The starting design is a 66-residue minibinder with three helices, modelled against a DUF4738 domain-containing protein from Flavobacteriaceae.

Target: MGKKFLGFGFLILVALSSCAEKDTTFLITEEKVGKLDKISLVRDLELIYEGDSIVKDTFQSQFGSQAKKIMVYEKGGKHLVTLTPSDDSIPTIQNVRVIDKRFETVQGIGLNSTFKDILDTFTIKKITTTLNNVVVFVKESDVYFTIAKDELPANLRFSTSNIEAVQIPDDAKIKYLSMGWHL

Starting binder: GAEELKEILKVEGKQFMYEQFKGKSEDKRLFMRALYDTFVDELDEEESLDDIIYAFNLLKRFLEGV

The two are predicted to dock like this:
Amino acid sequence: MGKKFLGFGFLILVALSSCAEKDTTFLITEEKVGKLDKISLVRDLELIYEGDSIVKDTFQSQFGSQAKKIMVYEKGGKHLVTLTPSDDSIPTIQNVRVIDKRFETVQGIGLNSTFKDILDTFTIKKITTTLNNVVVFVKESDVYFTIAKDELPANLRFSTSNIEAVQIPDDAKIKYLSMGWHL
Amino acid sequence: GAEELKEILKVEGKQFMYEQFKGKSEDKRLFMRALYDTFVDELDEEESLDDIIYAFNLLKRFLEGV
């Protein structure tokens, strides 16, 4: 009689562990972003994301072919990722922009992470600027991070000069987490 | 209008990026593509013709510096 209670408790613990999470569903590796593999073709996205919604952003151009963005929504409407197809005749995925905060790298870095978390986890390879953003590249991964210039001290927010890591606040929020493929 | 200019500059910016790829390592091409992709996102948020043109000129300057 007492062993049945121990077995029941053990089964509950095992069941909870088994249901903790599907690691690959929201896992970012060098080869995959969740369900999407680096070698996946655009034409296969409906199969890969079966049960999800795919919305293709159509651009009309008088100059010929134009890169289109592809938005993927989870069943229930939550925006998961935005994809940029390659320019190939049989397109692959050239860029994945992570939208859903459940996505994390194997090191645990996601959209809820700060710049300090990036510094504690990765070695900065390069920091560059754009009109409104700072783009941060790391040595250990092809992921890269976009931080809005609004996160910077006021005197740097409109600068087009190089930004050094020490100039980015530790608590700066990540605007975009992206993966570039097939370059 | 502004929307037509954005599309023209996205196409021209991509072409310029590919011209800059010559002789560049894979890492540098990744940097250039990330800059271009960021430019596209920023351009979609801009409404001013002057700011759109300024963003495009910044993109070209940054790509040349990689």

Helix 2 lies across the target's strands and makes most of the contacts. Helix 1 reaches the target's Asp87, while helix 3 rests on the loop around its Leu131. All structures and binding outcomes here are computed predictions, not measurements.

## Mutant 1: F31Q

Problem: Is F31Q worth making?

Solution: Probably. Binding is predicted to rise, and the replacement stays. On helix 2, Phe31 touches the target's Lys125, Lys126 and Phe137, whereas glutamine keeps only Phe137. A polar side chain may suit this lysine-lined edge better than an aromatic ring.

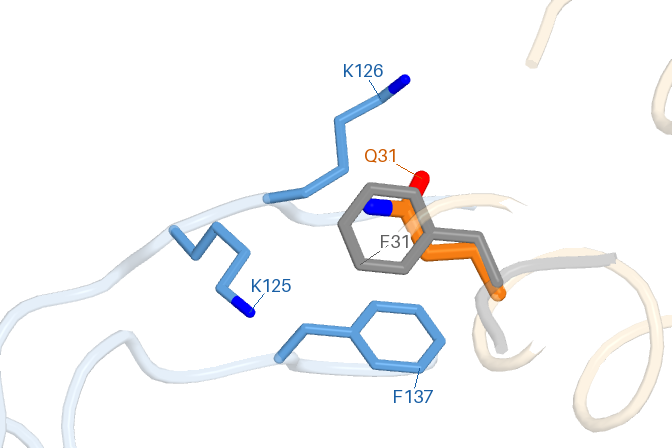
F31Q beside target Lys125, Lys126 and Phe137, with the old side chain gray, the new one orange and target residues blue. In every panel, a dashed line is a polar contact in that particular model; the description keeps to bonds found in a majority of the models.

## Mutant 2: A34M, F62I

Problem: Is A34M with F62I likely to gain or lose affinity?

Solution: A gain is predicted, making this the best design so far. Met34 keeps alanine's contacts with target Phe137 and Tyr144 and also reaches Asp142 and Gly180. On helix 3, Ile62 keeps target Thr130 and trades Thr129 for Thr128. The binder's Leu35 also gains target Val135 and Phe137. Snugger packing may explain the result, though neither replacement is tested alone.

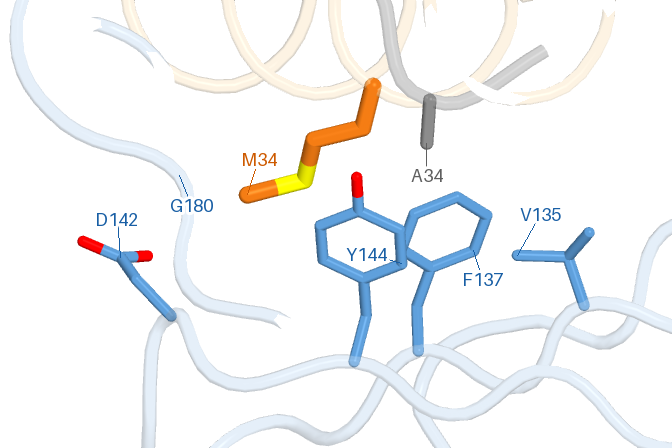
A34M among target Phe137, Asp142, Tyr144 and Gly180.

## Mutant 3: L35F, G65A

Problem: Does L35F with G65A beat the best design so far?

Solution: No, it is predicted to bind less well and is dropped. Phe35 keeps target Thr128 and Phe137 but loses Val135, while Ala65 gives up glycine's faint contact with target Lys126. The rigid ring may fit these strands less well than leucine, though G65A could contribute.

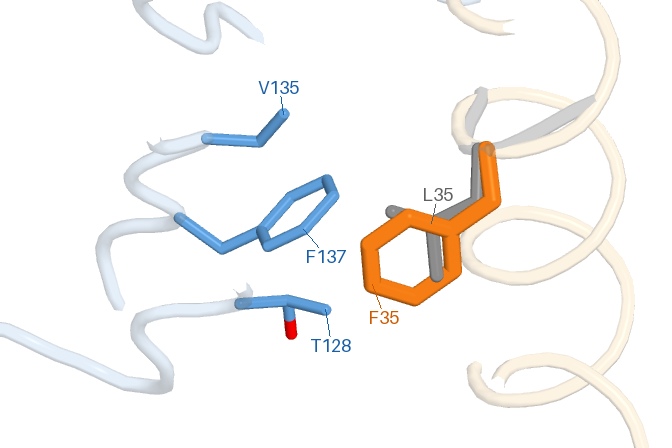
L35F against target Thr128, Val135 and Phe137.

## Mutant 4: I62H

Problem: How would I62H change engagement with the target?

Solution: Predicted engagement weakens sharply, so Ile62 stays. Histidine keeps target Thr128 and hydrogen bonds to the backbone of Thr129, but loses Thr130. The new bond seems a poor substitute for nonpolar packing against these threonines.

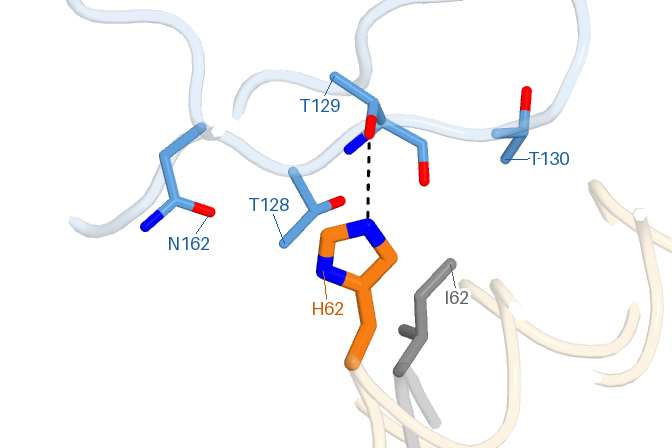
I62H near target Thr128, Thr129 and Thr130.

## Mutant 5: E42L

Problem: What verdict does E42L earn?

Solution: Neutral; predicted binding is flat, and Glu42 stays. From helix 2, glutamate hydrogen bonds to target Thr130 and Asn133 and the backbone from Leu131 to Asn133. Leucine instead leans on target Asn133 and Tyr176, and that packing may offset the lost bonds.

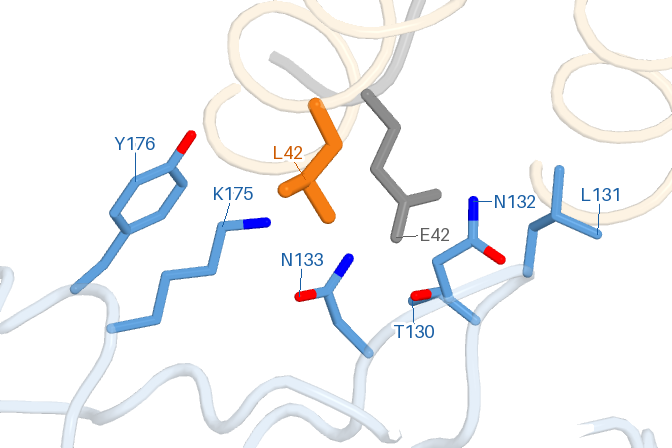
E42L beside target Thr130 to Asn133 and Tyr176.

## Mutant 6: L35V, E42Q

Problem: Is pairing L35V with E42Q worthwhile?

Solution: Probably not; predicted binding falls steeply, and both are dropped. The shorter Val35 loses target Thr128 and Val135, while Gln42 keeps hydrogen bonding only to the backbone of target Asn132. Since position 42 tolerates leucine, suspicion falls on Val35, but the pairing leaves that unproven.

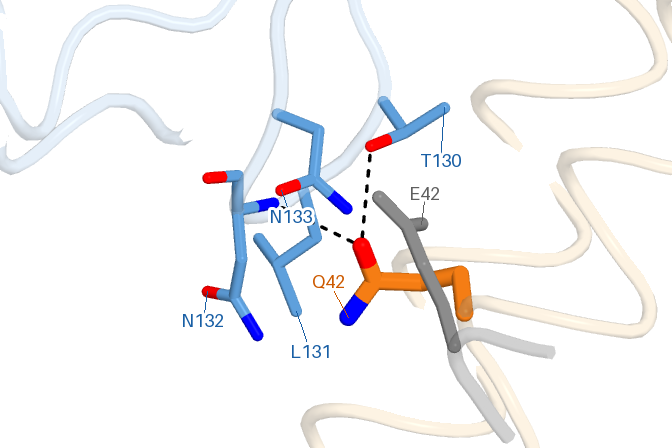
E42Q beside target Thr130, Leu131, Asn132 and Asn133.

## Mutant 7: K10V

Problem: Should K10V gain or lose affinity?

Solution: Likely neither; affinity is expected to hold. On helix 1, Lys10 only grazes target Gln66, and valine finds no lasting partner, so little appears to be at stake. Lys10 stays.

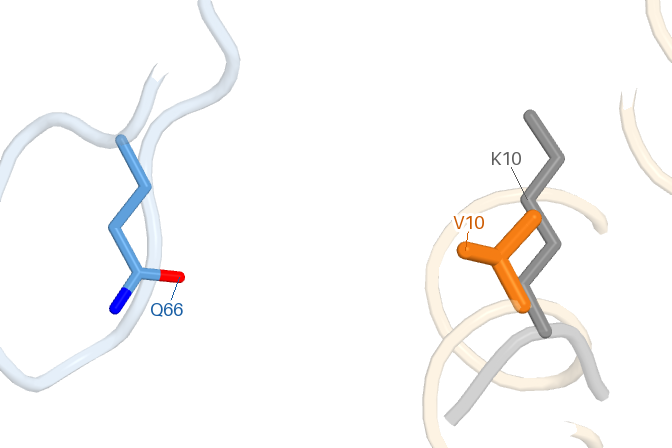
K10V near target Gln66.

## Mutant 8: R33N, D37E

Problem: Do R33N and D37E make a better binder?

Solution: No, the predictions are on par, and neither is kept. On helix 2, Asn33 touches target Leu183 but loses arginine's hydrogen bonds to the backbone of Gln94, Trp181 and His182. Glu37 trades aspartate's hydrogen bond to target Gln94 for one to Thr84 and a salt bridge with Lys69. Gains and losses may cancel.

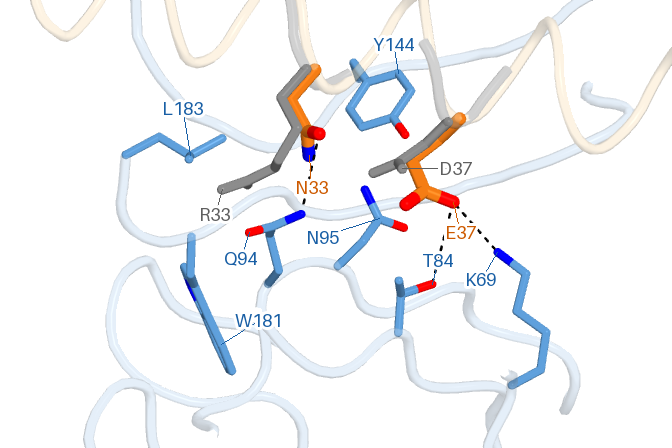
D37E and R33N among target Lys69, Thr84, Gln94, Trp181 and Leu183.

## Mutant 9: Q31F, D37P, E42P

Problem: What would Q31F, D37P and E42P do to engagement?

Solution: They are predicted to weaken it greatly and are discarded. The binder cannot be placed reliably, so there are no new contacts to compare. Proline lacks the backbone hydrogen a helix depends on, so the prolines plausibly disrupt helix 2. Restoring Phe31 also undoes an earlier gain.

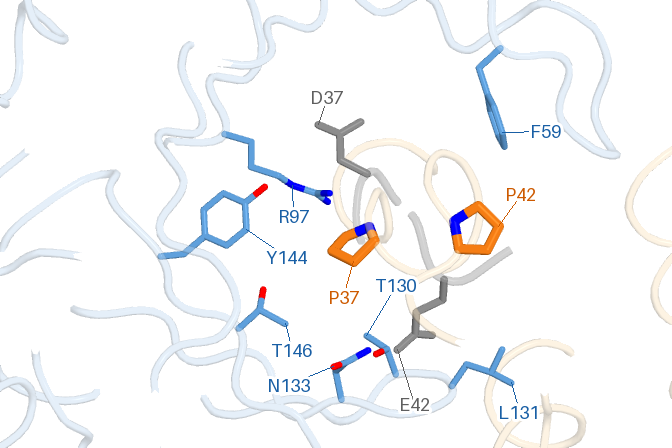
E42P and D37P with target Arg97, Thr130, Asn133 and Tyr144.

## Mutant 10: E45Y

Problem: How does E45Y rate for binding?

Solution: Neutral; computed binding is level, and Glu45 stays. At the end of helix 2, tyrosine forfeits a salt bridge with target Lys175 and a hydrogen bond to Tyr176. These peripheral links may be worth little when water competes for them.

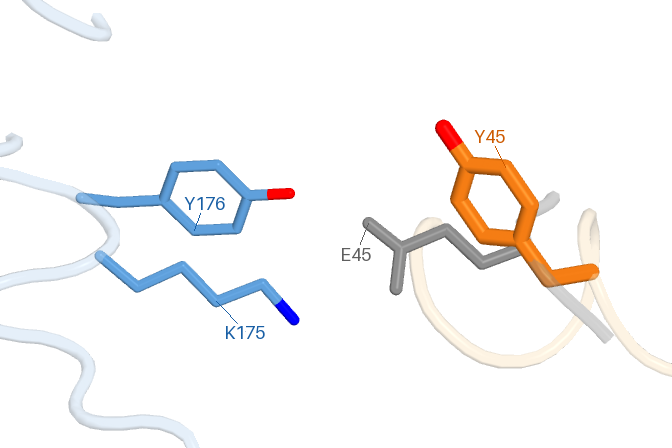
E45Y near target Lys175 and Tyr176.

## Mutant 11: G65Q

Problem: Is G65Q worth a try?

Solution: Not for binding; no change is expected, and Gly65 stays. At the tip of helix 3, glycine and glutamine alike merely brush target Lys126.

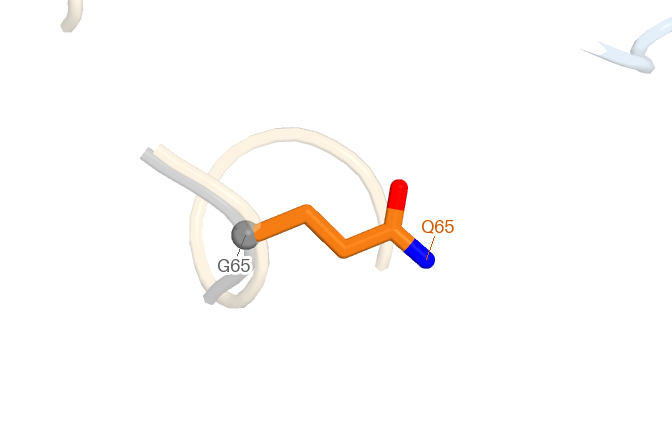
G65Q, with no target residue close enough to draw.

## Mutant 12: E26N, D27H, V40I

Problem: Will E26N, D27H and V40I raise or lower affinity?

Solution: Predicted affinity holds, and none of these helix 2 replacements is kept. Asn26 still touches target Leu183, and Ile40 loses only a marginal contact with target Lys69. His27 swaps a salt bridge with target Lys125 for a hydrogen bond and packing, perhaps an even exchange.

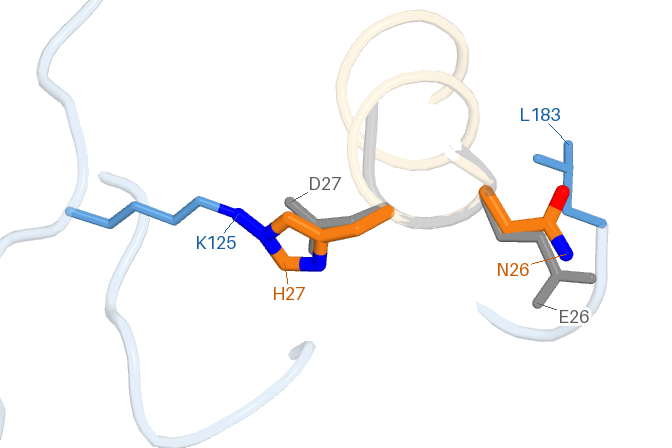
D27H and E26N beside target Lys125 and Leu183.

## Mutant 13: D37H

Problem: Is the D37H mutant better than the best design so far?

Solution: No, they are predicted to bind alike, so Asp37 stays. Histidine preserves the hydrogen bond to target Gln94 and the contact with Asn95. Its extra packing on Thr84 and Gln94 apparently adds little.

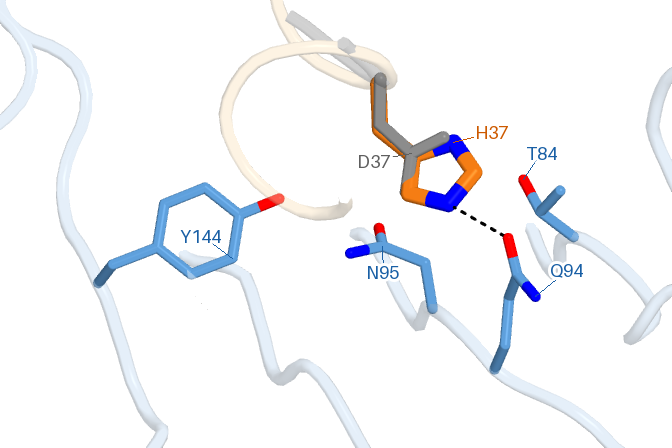
D37H among target Thr84, Gln94 and Asn95.

## Mutant 14: Y18R, A55Y

Problem: How would Y18R and A55Y affect engagement?

Solution: Modelled engagement weakens, and both are dropped. On helix 1, Arg18 turns a hydrogen bond with target Asp87 into a salt bridge. On helix 3, Tyr55 adds target Thr130 to alanine's contact with Leu131. The binder's Glu42 loses its packing on Leu131, hinting that the ring crowds this loop, though either replacement could be responsible.

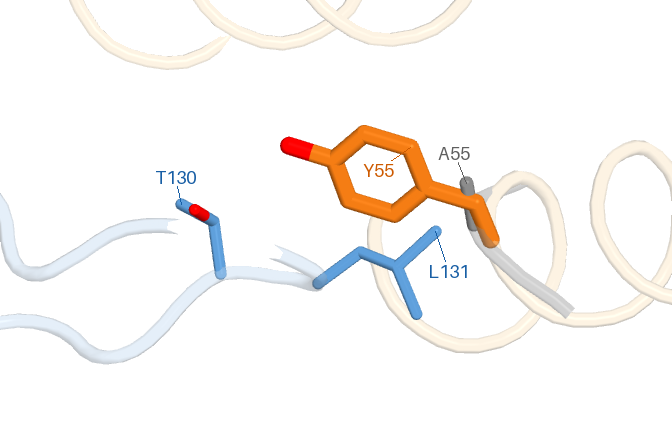
A55Y against target Thr130 and Leu131.

## Mutant 15: M34A, D37L, Y54R

Problem: What is the verdict on M34A, D37L and Y54R?

Solution: Favorable; predicted binding rises, and all three are kept. Ala34 gives up target Asp142 and Gly180. Leu37 keeps target Asn95 but loses the hydrogen bond to Gln94. On helix 3, Arg54 loses target Thr160 and scarcely reaches Leu131. These losses do not explain the gain. Removing a partly buried charge at position 37 might help, as might new packing by the binder's Asp27, Thr38 and Glu42, but no replacement can take sole credit.

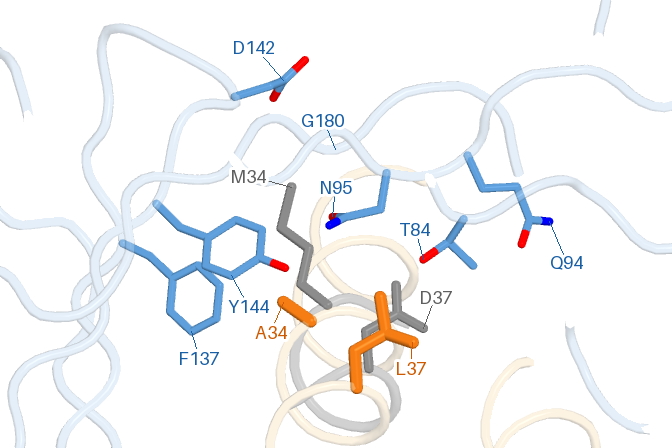
M34A and D37L among target Gln94, Asn95, Phe137 and Tyr144.

## Mutant 16: K14M

Problem: Would K14M pay off?

Solution: No change in binding is expected, and Lys14 stays. Methionine loses helix 1's salt bridge with target Asp87, which therefore looks dispensable.

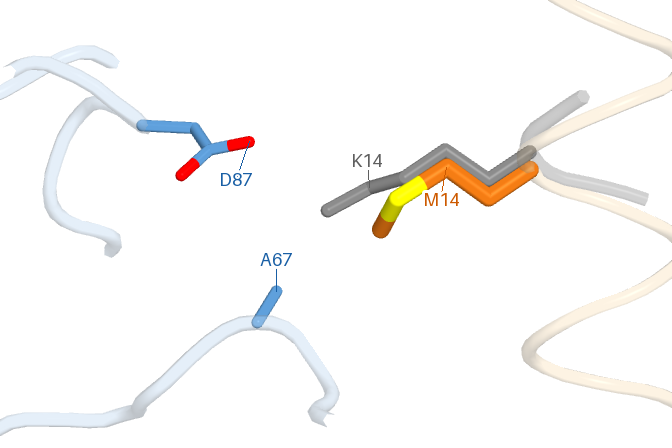
K14M near target Ala67 and Asp87.

## What the target wants

The best design overall carries F31Q, D37L, Y54R and F62I. It is predicted to bind far better than the start, with a confidently modelled interface.

Final binder: GAEELKEILKVEGKQFMYEQFKGKSEDKRLQMRALYLTFVDELDEEESLDDIIRAFNLLKRILEGV

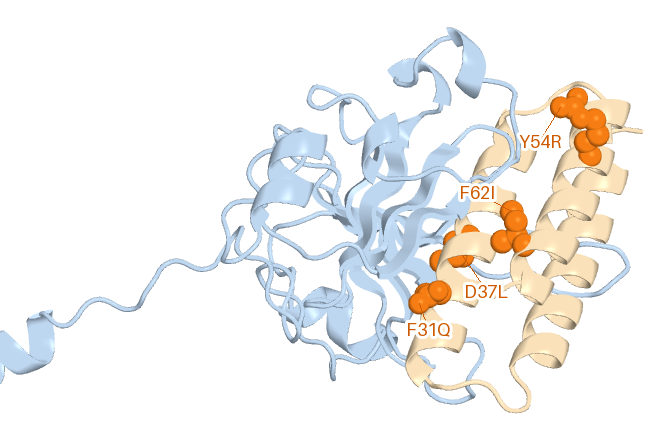
The final complex, with the target pale blue, the binder pale orange and side chains that differ from the start as orange spheres.

The predictions favor an unbroken helix 2 across the target's strands, supported by helix 3. Aliphatic side chains seem central: the binder's Leu35 on target Thr128, Val135 and Phe137, and its Ile62 on Thr128 and Thr130. Binder position 31 prefers glutamine to phenylalanine, 34 accommodates alanine or methionine, and 37 accepts varied side chains, with leucine in the best combination.

Among polar contacts, the binder's Asp41 pairs with target Lys69 and Arg97, though it is never varied. Its Glu42 bonds to the target's Leu131 loop but can give way to leucine, and the salt bridges from its Lys14 and Glu45 each look optional.

The predictions argue against histidine at 62 and, on evidence from combined replacements only, against prolines in helix 2, valine or phenylalanine at 35, and Tyr55 paired with Arg18.